Designing a minibinder against a DUF3800 protein

The surface this binder covers combines helices, a short stretch of strand and several loops, with charged side chains lying near nonpolar ones. It belongs to a DUF3800 domain-containing protein from Micrococcales. Every structure and every conclusion about binding here comes from computational prediction, not measurement.

Target sequence: MSEKYFAYVDETGDLGDLSVSPKASPHFGMAAILFPASAAGDVRRMITDLKDEFRVPHDKPFSWKEYVRDHDRRLHVADHLSMLDKVQAIYVYTDKAAVTEGTYTTERGALYNYVAGKMLKNILWAARNSGVKKGDLTIRFSHVKGFDHDSVSRPYLETTLPAQQSLPMELLDSLQWVAATKYRESDVADLFAGCLNEALRPGRYGHVEGRYLRTVWPRVRGVENCTNASNYCAVLPGFMAMPNYKVISPGWFPCPDCPKIK

Starting binder sequence: MSFLLEVAALPSRSESIRAFQRIMRDRFDRLERDLRQRFGDSDARVLIALDPFQDQRQDQLSLLLDALNTGDTSPLRRR

Folding the sequences together gives this model.
């Protein structure tokens, strides 16, 4: 009997067009968690316990933006995320300012599908590499308000993209878009996305905070123990940055123990 | 024989992954340099042209890891 796997995906940044909205985020990205069904209880229990500790109503999502606002809370949450040893984190994001005008960055549907497509591919390969069998993977993206995913995204992800590339689509049982309130596991994806956001978006003093992302980095899908002194981190399987990874400022990135970064 | 087959044939998983990473960095650096000479150092078209390479690199890494995990290198022959 093969084991079921689940992926939950949440966004960071926004789909706003920088050319017409100065308040739009310079980034749009996604964080996914991938885990076997046997780990789902631990994932959900962590959220329930954190909600109790932070006195968050159980009918509210445990939102990074809403409830995890100060440094001590953020470190505490990141530590808990890092201990989910059966969970793989996968990041995909794009720097909208660096990915030219008149392309996918100026239309919400195109931008979403570009990033979601990269995320789908990375999830599928992570599942394949984890031993997931035919029909055992469910992927749940967070629903974007005002966006008709079934007409805009599903044809692209299920038909167009797989027709262009050899992807292990046979693993996929279900591809869904779900409300933020439906699954506690979506809250965990939101928290991973928050860790990335803090590393990308300068705070009030003009600096990014990479410490939370560094803390959860052991969960990011990678190759075990970098043994290469020169560390060519552009090929990290759990982190895909468009146009390239060098837009992340922290010196430890992408590998905390990298000789070239120290 | 594709470079993925040659890389997968190295004595260990760690050596295969390191060789892949080195080859892809070298190819990326050459491609980036050539594109910057063609379009200019600050031209956004350089970044657009690099996107398919990064996409292909992720796919190739995934295929390599699958072959190393399963011991089946037949999918690598199409590369």
């Amino acid at each position: 009997m093969s084991e079921k796997y689940f992926a939950y995906v949440d966004e960071t940044g926004d789909l706003g067009d920088l050319s017409v909205s100065p308040k739009a985020s310079p980034h749009f990205g996604m964080a996914a968690i991938l885990f076997p069904a046997s780990a789902a209880g631990d994932v959900r229990r962590m959220i329930t316990d954190l909600k109790d500790e932070f006195r968050v109503p159980h009918d509210k999502p445990f939102s990074w933006k809403e409830y995890v606002r100060d440094h001590d809370r953020r470190l505490h949450v990141a530590d808990h995320l890092s201990m989910l040893d059966k969970v793989q984190a996968i990041y995909v994001y794009t720097d909208k300012a660096a990915v030219t005008e008149g392309t996918y960055t100026t239309e919400r549907g195109a931008l979403y599908n570009y990033v979601a497509g990269k995320m789908l591919k990375n999830i599928l390969w992570a599942a394949r590499n984890s031993g997931v069998k035919k029909g055992d993977l469910t992927i749940r993206f967070s629903h974007v308000k005002g966006f008709d995913h079934d007409s805009v995204s599903r044809p692209y992800l299920e038909t167009t993209l797989p027709a262009q590339q050899s992807l292990p689509m046979e693993l996929l049982d279900s591809l869904q878009w779900v409300a933020a309130t439906k699954y506690r596991e979506s809250d965990v994806a939101d928290l991973f996305a928050g860790c990335l956001n803090e590393a990308l978006r300068p705070g009030r003093y003009g600096h990014v905070e990479g410490r939370y992302l560094r803390t959860v980095w052991p969960r990011v899908r990678g190759v075990e123990n970098c043994t290469n002194a020169s560390n060519y981190c552009a090929v990290l399987p759990g982190f895909m940055a468009m146009p390239n990874y060098k837009v992340i400022s922290p010196g430890w990135f992408p590998c905390p123990d990298c000789p070239k970064i120290k | 024989m594709s470079f993925l087959l040659e890389v997968a044939a190295l004595p260990s998983r760690s050596e295969s992954i390191r060789a892949f990473q080195r080859i892809m960095r070298d190819r990326f650096d050459r491609l980036e340099r050539d594109l910057r000479q063609r379009f200019g150092d600050s031209d956004a078209r350089v970044l657009i042209a690099l996107d398919p390479f990064q996409d292909q690199r992720q796919d190739q890494l995934s295929l390599l890891l699958d072959a190393l995990n399963t011991g089946d290198t037949s999918p690598l022959r199409r590369r």

The 79-residue binder meets the target mainly through its third helix, with help from its second. All substitutions are in the binder, and every residue numbered above 79 is the target's. Each round is compared with the baseline, the best design up to that point.

1. Is L65->E a gain, a loss or neutral for predicted binding? It is about neutral, so the baseline stays. In helix 3, L65 rests against target V223, whereas the glutamate forms a salt bridge with R221 and touches P237. Elsewhere, binder I17 shifts from V223 to N225, and binder D29 pairs with K246. The new charge pairs may simply offset the lost nonpolar contact.

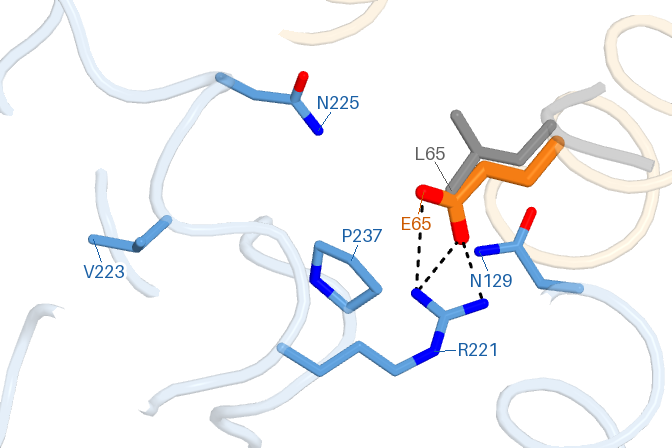
L65->E near target R221, V223 and P237, with the old side chain gray, the new one orange and target residues blue. In every panel, a dashed line is a polar contact in that particular model; the text goes by what most predictions agree on, which may be fewer bonds.

2. Would you expect L47->V + D59->P + L65->A to destabilise the complex? Yes, predicted binding falls sharply, and the binder can no longer be placed reliably. In the baseline, these helix 3 residues touch target P243, form a salt bridge with K121 and touch V223, respectively. Valine and alanine have less reach than leucine, while proline removes the charge and tends to break helices. Any of these could contribute.

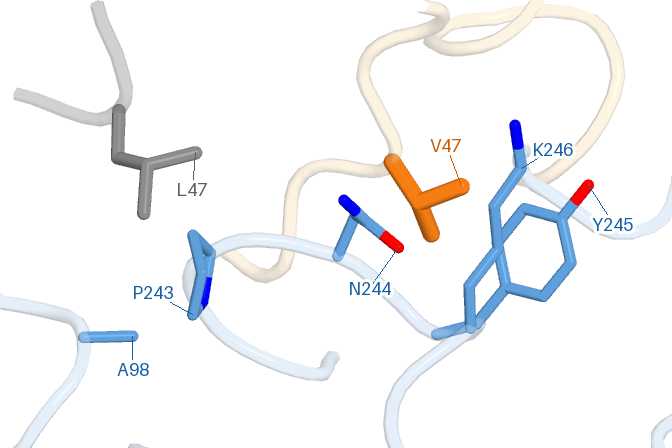
L47->V, overlaid on the earlier design's pose, near target A98, P243 and N244.

3. True or false: does R22->E + D55->W + S62->L strengthen binding? False; predicted binding gets much weaker, with no dependable binding geometry. R22 in helix 2 has no lasting target contact. In helix 3, D55 pairs with target K118 and K121 and hydrogen-bonds to Q165, while S62 lies against W125. Putting a bulky, uncharged ring between the lysines is a plausible cause, but its effect cannot be separated from the other substitutions.

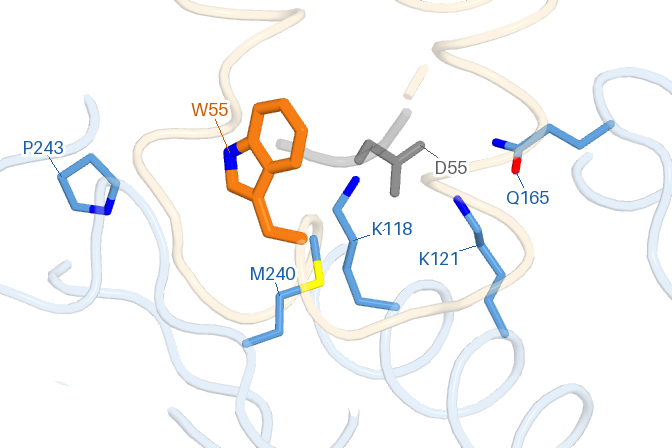
D55->W, overlaid on the earlier design's pose, near target K118, K121 and Q165.

4. Does D66->L count as a gain, a loss or neither? It is a predicted gain and becomes the baseline. D66, late in helix 3, has a salt bridge with target R128. Leucine gives that up but lies against both R128 and N129, and its backbone hydrogen-bonds to N129. Binder R13 also gains a hydrogen bond to N225, I17 moves from V223 to N225, and F28 reaches N244. An exposed salt bridge is often worth little in water, so covering the carbon portions of these target side chains may be the better trade.

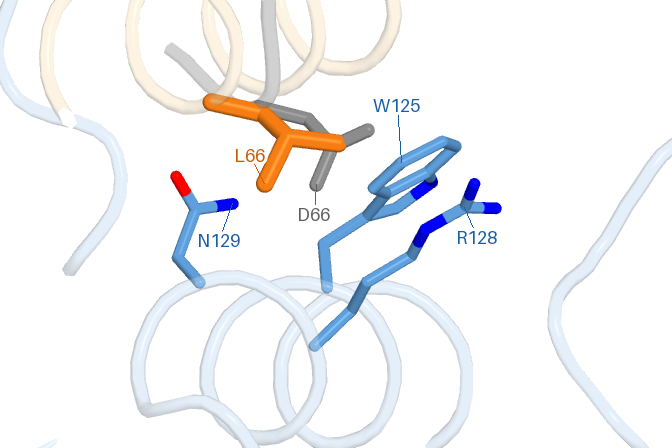
D66->L beside target W125, R128 and N129.

5. Is D43->N likely to destabilise the complex? Yes, severely: the prediction no longer settles on a trustworthy arrangement. D43 belongs to helix 3 but makes no consistent contact with the target, so contacts do not explain the result. Asparagine keeps the size and removes the charge, which might matter to the binder's own structure.

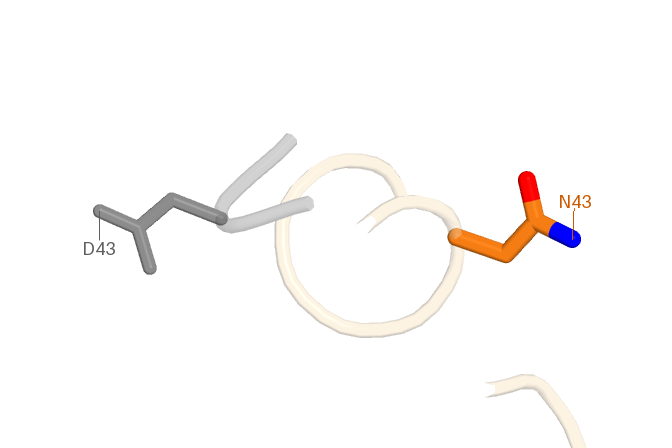
D43->N, overlaid on the earlier design's pose, with no target residue close enough to be drawn.

6. Is it true that L63->F strengthens binding? No, modelled binding is far weaker, and the binder's placement becomes uncertain. L63 in helix 3 sits against target W125. An aromatic ring might seem a natural partner for tryptophan, but phenylalanine is larger and more rigid than leucine and may not fit the available space.

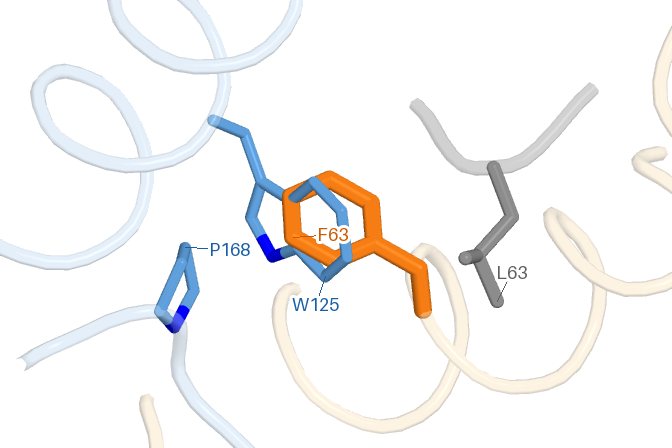
L63->F, overlaid on the earlier design's pose, near target W125 and P168.

7. Gain, loss or neutral: where does D43->N + Q54->N + L65->E fall? It is a large predicted loss, with no reliable model of the complex. In helix 3, Q54 hydrogen-bonds to the backbone of target P243, which a shorter asparagine might not reach, and L65 now touches P237. However, D43->N does comparable harm alone in round 5, so this round says little about the other two.

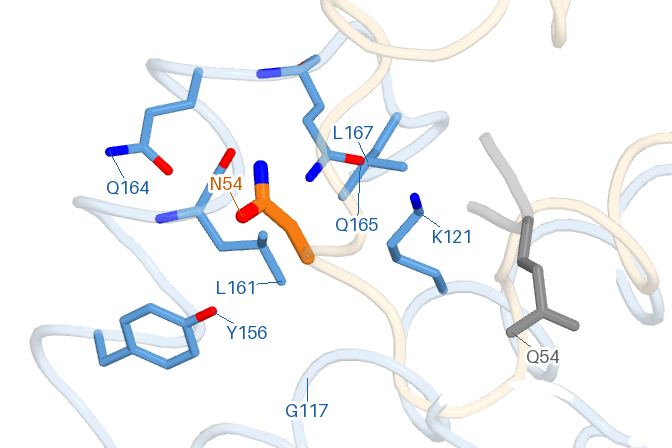
Q54->N, overlaid on the earlier design's pose, with target residues including K121, Q164 and Q165.

8. Should L50->F make the complex less stable? Yes, it is predicted to be much less stable, and no convincing arrangement emerges. L50 in helix 3 only grazes target N244, too faint a contact to account for this. The ring may crowd the interface or disturb the binder's own packing.

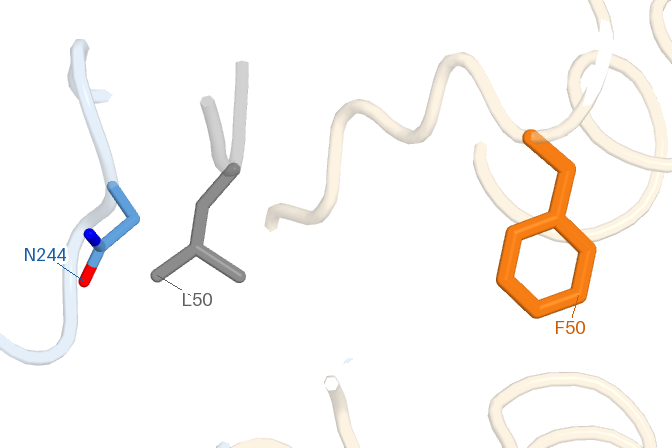
L50->F, overlaid on the earlier design's pose, near target N244.

9. True or false: is binding stronger with D55->E? False; predicted binding gets weaker. Glutamate keeps the salt bridges to target K118 and K121 but loses aspartate's close packing against K118, while binder Q54 gains contact with M242. Charge alone seems insufficient here, and the shorter acid probably fits the lysines more snugly.

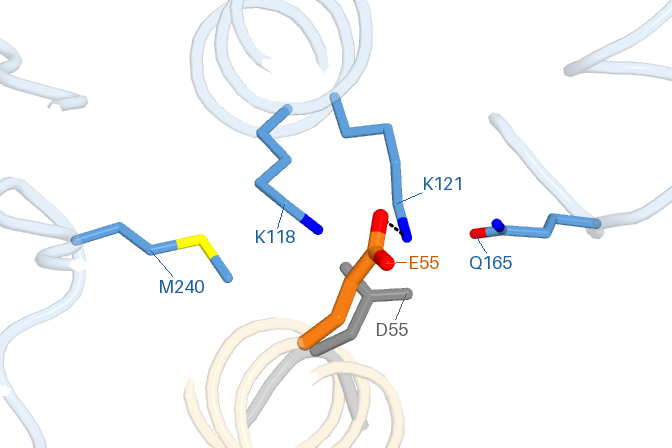
D55->E near target K118, K121 and Q165.

10. Would you call R13->K a gain, a loss or neutral? It is a loss in modelled binding. R13 in helix 2 hydrogen-bonds to target N225, which lysine merely brushes. Both are positive, so the difference probably lies in arginine's longer reach and broader hydrogen-bonding group.

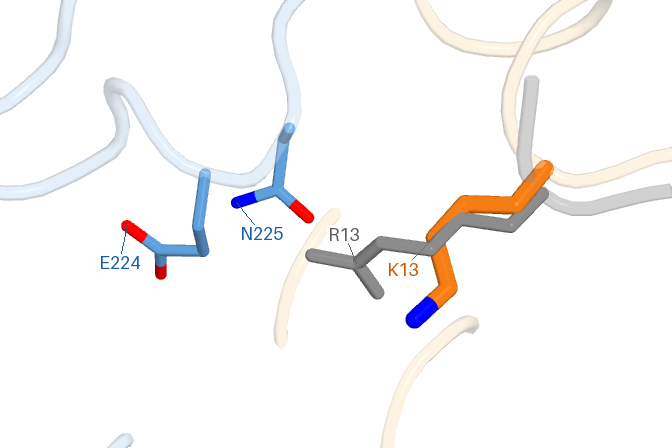
R13->K near target E224 and N225.

11. Would you expect L47->F + I48->F + L66->D to destabilise the complex? Yes, the predicted loss is large, and the binder finds no well-defined position. In the baseline's helix 3, L47 nestles against target A98, P243 and V247, I48 skims V99, and L66 covers R128 and N129. Restoring D66 undoes the gain of round 4, but by itself would only return the starting design. The neighbouring phenylalanines may therefore add crowding, though neither is tested alone.

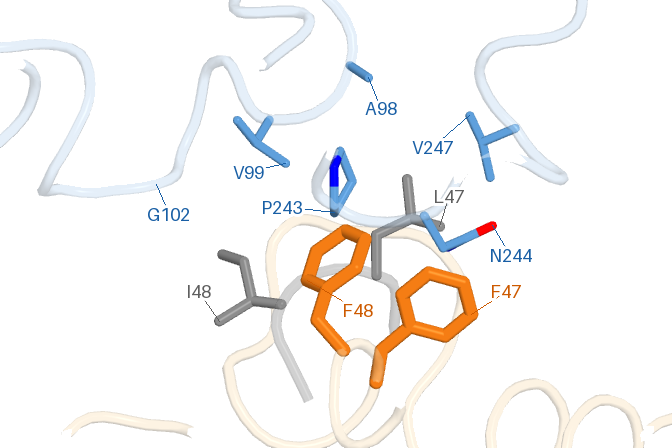
L47->F + I48->F, overlaid on the earlier design's pose, near target A98, V99, P243 and V247.

12. Is it true that L50->H improves binding? No, predicted binding is again far weaker, and the modelled placement cannot be trusted. Leucine's faint contact with target N244 still offers no explanation. Since a polar ring fares as poorly as the nonpolar ring of round 8, leucine's shape or its support of helix 3 may be what matters.

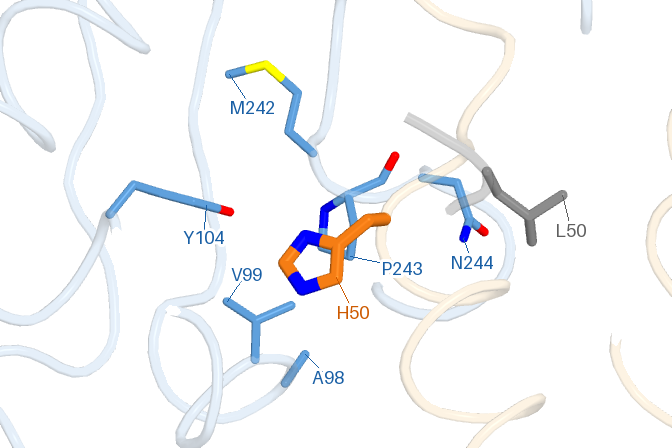
L50->H, overlaid on the earlier design's pose, near target M242, P243 and N244.

13. Is A44->V a gain, a loss or neutral? It is a large predicted loss, leaving the binding geometry unresolved. A44, early in helix 3, touches target E101. Valine is bulkier, branches close to the backbone and favors helices less than alanine does, so either crowding or a weaker helix could be responsible.

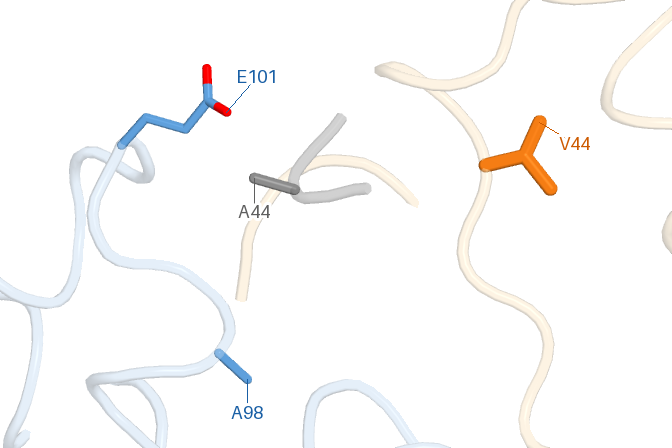
A44->V, overlaid on the earlier design's pose, near target A98 and E101.

14. Is L61->I + S62->N + L65->E likely to destabilise the complex? No, the complex is predicted to be stabilised, and all three substitutions enter the baseline. Along helix 3, I61 keeps leucine's contact with target P237 but not those with V235 and L236. N62 retains serine's contact with W125 and backbone hydrogen bond to N129, and adds a hydrogen bond to R221. E65 trades P237 for a salt bridge with R221 and a hydrogen bond to N225, despite lying near the like-charged E224. Binder D55 also gains a backbone hydrogen bond to K121. L65->E alone is neutral in round 1, so a shared polar network around R221 is a plausible explanation, but no single substitution can take the credit.

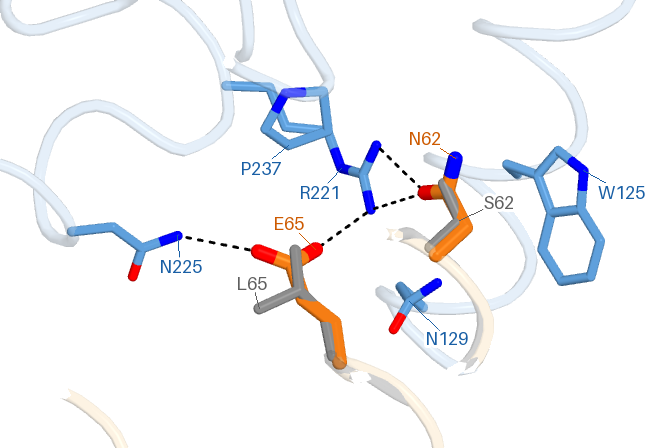
L65->E + S62->N near target W125, N129, R221 and N225.

15. True or false: does R22->Q strengthen binding? False; predicted binding is essentially unchanged, and the baseline keeps R22. Neither side chain makes a persistent target contact from this spot in helix 2, which is consistent with its charge mattering little.

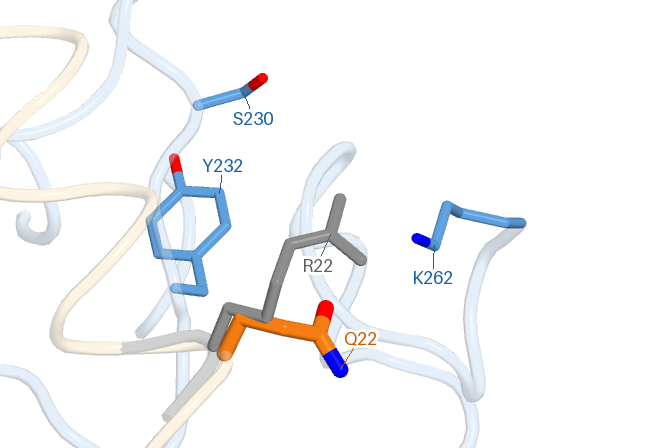
R22->Q with target S230, Y232 and K262.

16. Does Q58->F give a gain, a loss or no change? It gives a predicted gain and joins the baseline. Q58, midway along helix 3, hydrogen-bonds to target N122 and the backbone of P237, and touches M240. Phenylalanine gives up those hydrogen bonds but settles against V235, L236, P237, F239 and M240. In helix 2, binder F20 gains contact with V235, while Q21 reaches C233 and hydrogen-bonds to the backbone of A234. Burying a ring in this nonpolar patch apparently outweighs the lost polar bonds.

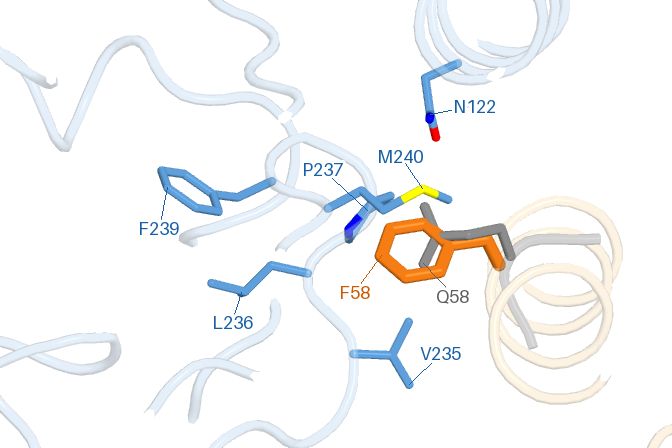
Q58->F among target N122, V235, L236, P237, F239 and M240.

17. Would you expect S14->R + Q21->R + R25->V to destabilise the complex? Yes, it is likely destabilised, so the baseline stays. All three lie in helix 2. Position 14 has no regular target contact before or after, and position 25 touches target Y232 either way. Q21 contacts C233 and V235 and hydrogen-bonds to the backbone of A234 and V235. Arginine loses those bonds and instead hydrogen-bonds to S230, touching Y232 and V235. Binder F58 also loses contact with V235 and L236. A looser hold on this loop may explain the decline, though Q21->R is not isolated.

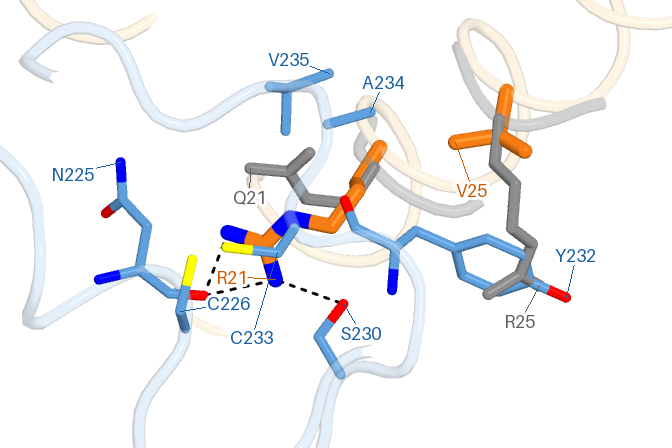
Q21->R + R25->V near target S230, Y232, A234 and V235.

The best design overall comes from round 16 and carries Q58->F + L61->I + S62->N + L65->E + D66->L. Its predicted binding is far better than the starting design's, and its interface is modelled with confidence.

Final binder sequence: MSFLLEVAALPSRSESIRAFQRIMRDRFDRLERDLRQRFGDSDARVLIALDPFQDQRFDQINLLELALNTGDTSPLRRR

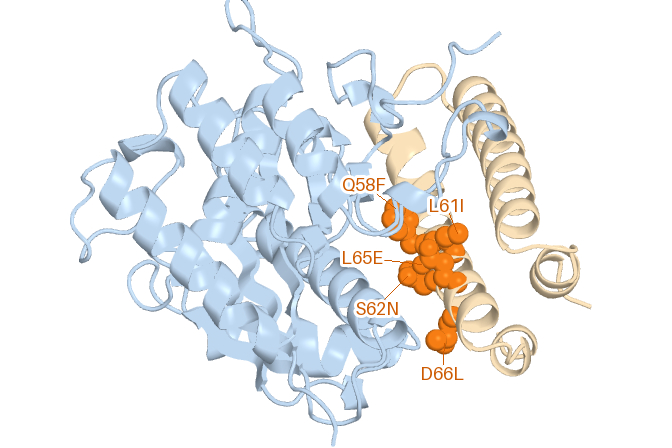
The whole final complex, with the target pale blue, the binder pale orange and side chains that differ from the start as orange spheres.

For this target, the predictions favor a helix that matches each patch in turn. Aromatic F58, with aliphatic I61 beside it, covers the nonpolar stretch from target V235 to M240. Acidic D51, D55 and D59 meet target K118 and K121, with the short aspartate preferred at 55. Polar N62 and E65, favored together with I61, engage target R221, while leucines at 63 and 66 cover W125 and the R128–N129 pair. Binder Q21 and Q54 supply hydrogen bonds to the target's loop backbone, and L47 rests against A98 and P243.

The predictions argue against rings at binder positions 50 and 63, valine at 44, asparagine at 43 and lysine in place of R13. Less certainly, because they appear only in combinations, they disfavor tryptophan at 55, proline at 59, arginine at 21 and phenylalanines at 47 and 48. Added bulk is favored where a nonpolar patch can receive it, and a residue with little target contact is not necessarily free to change.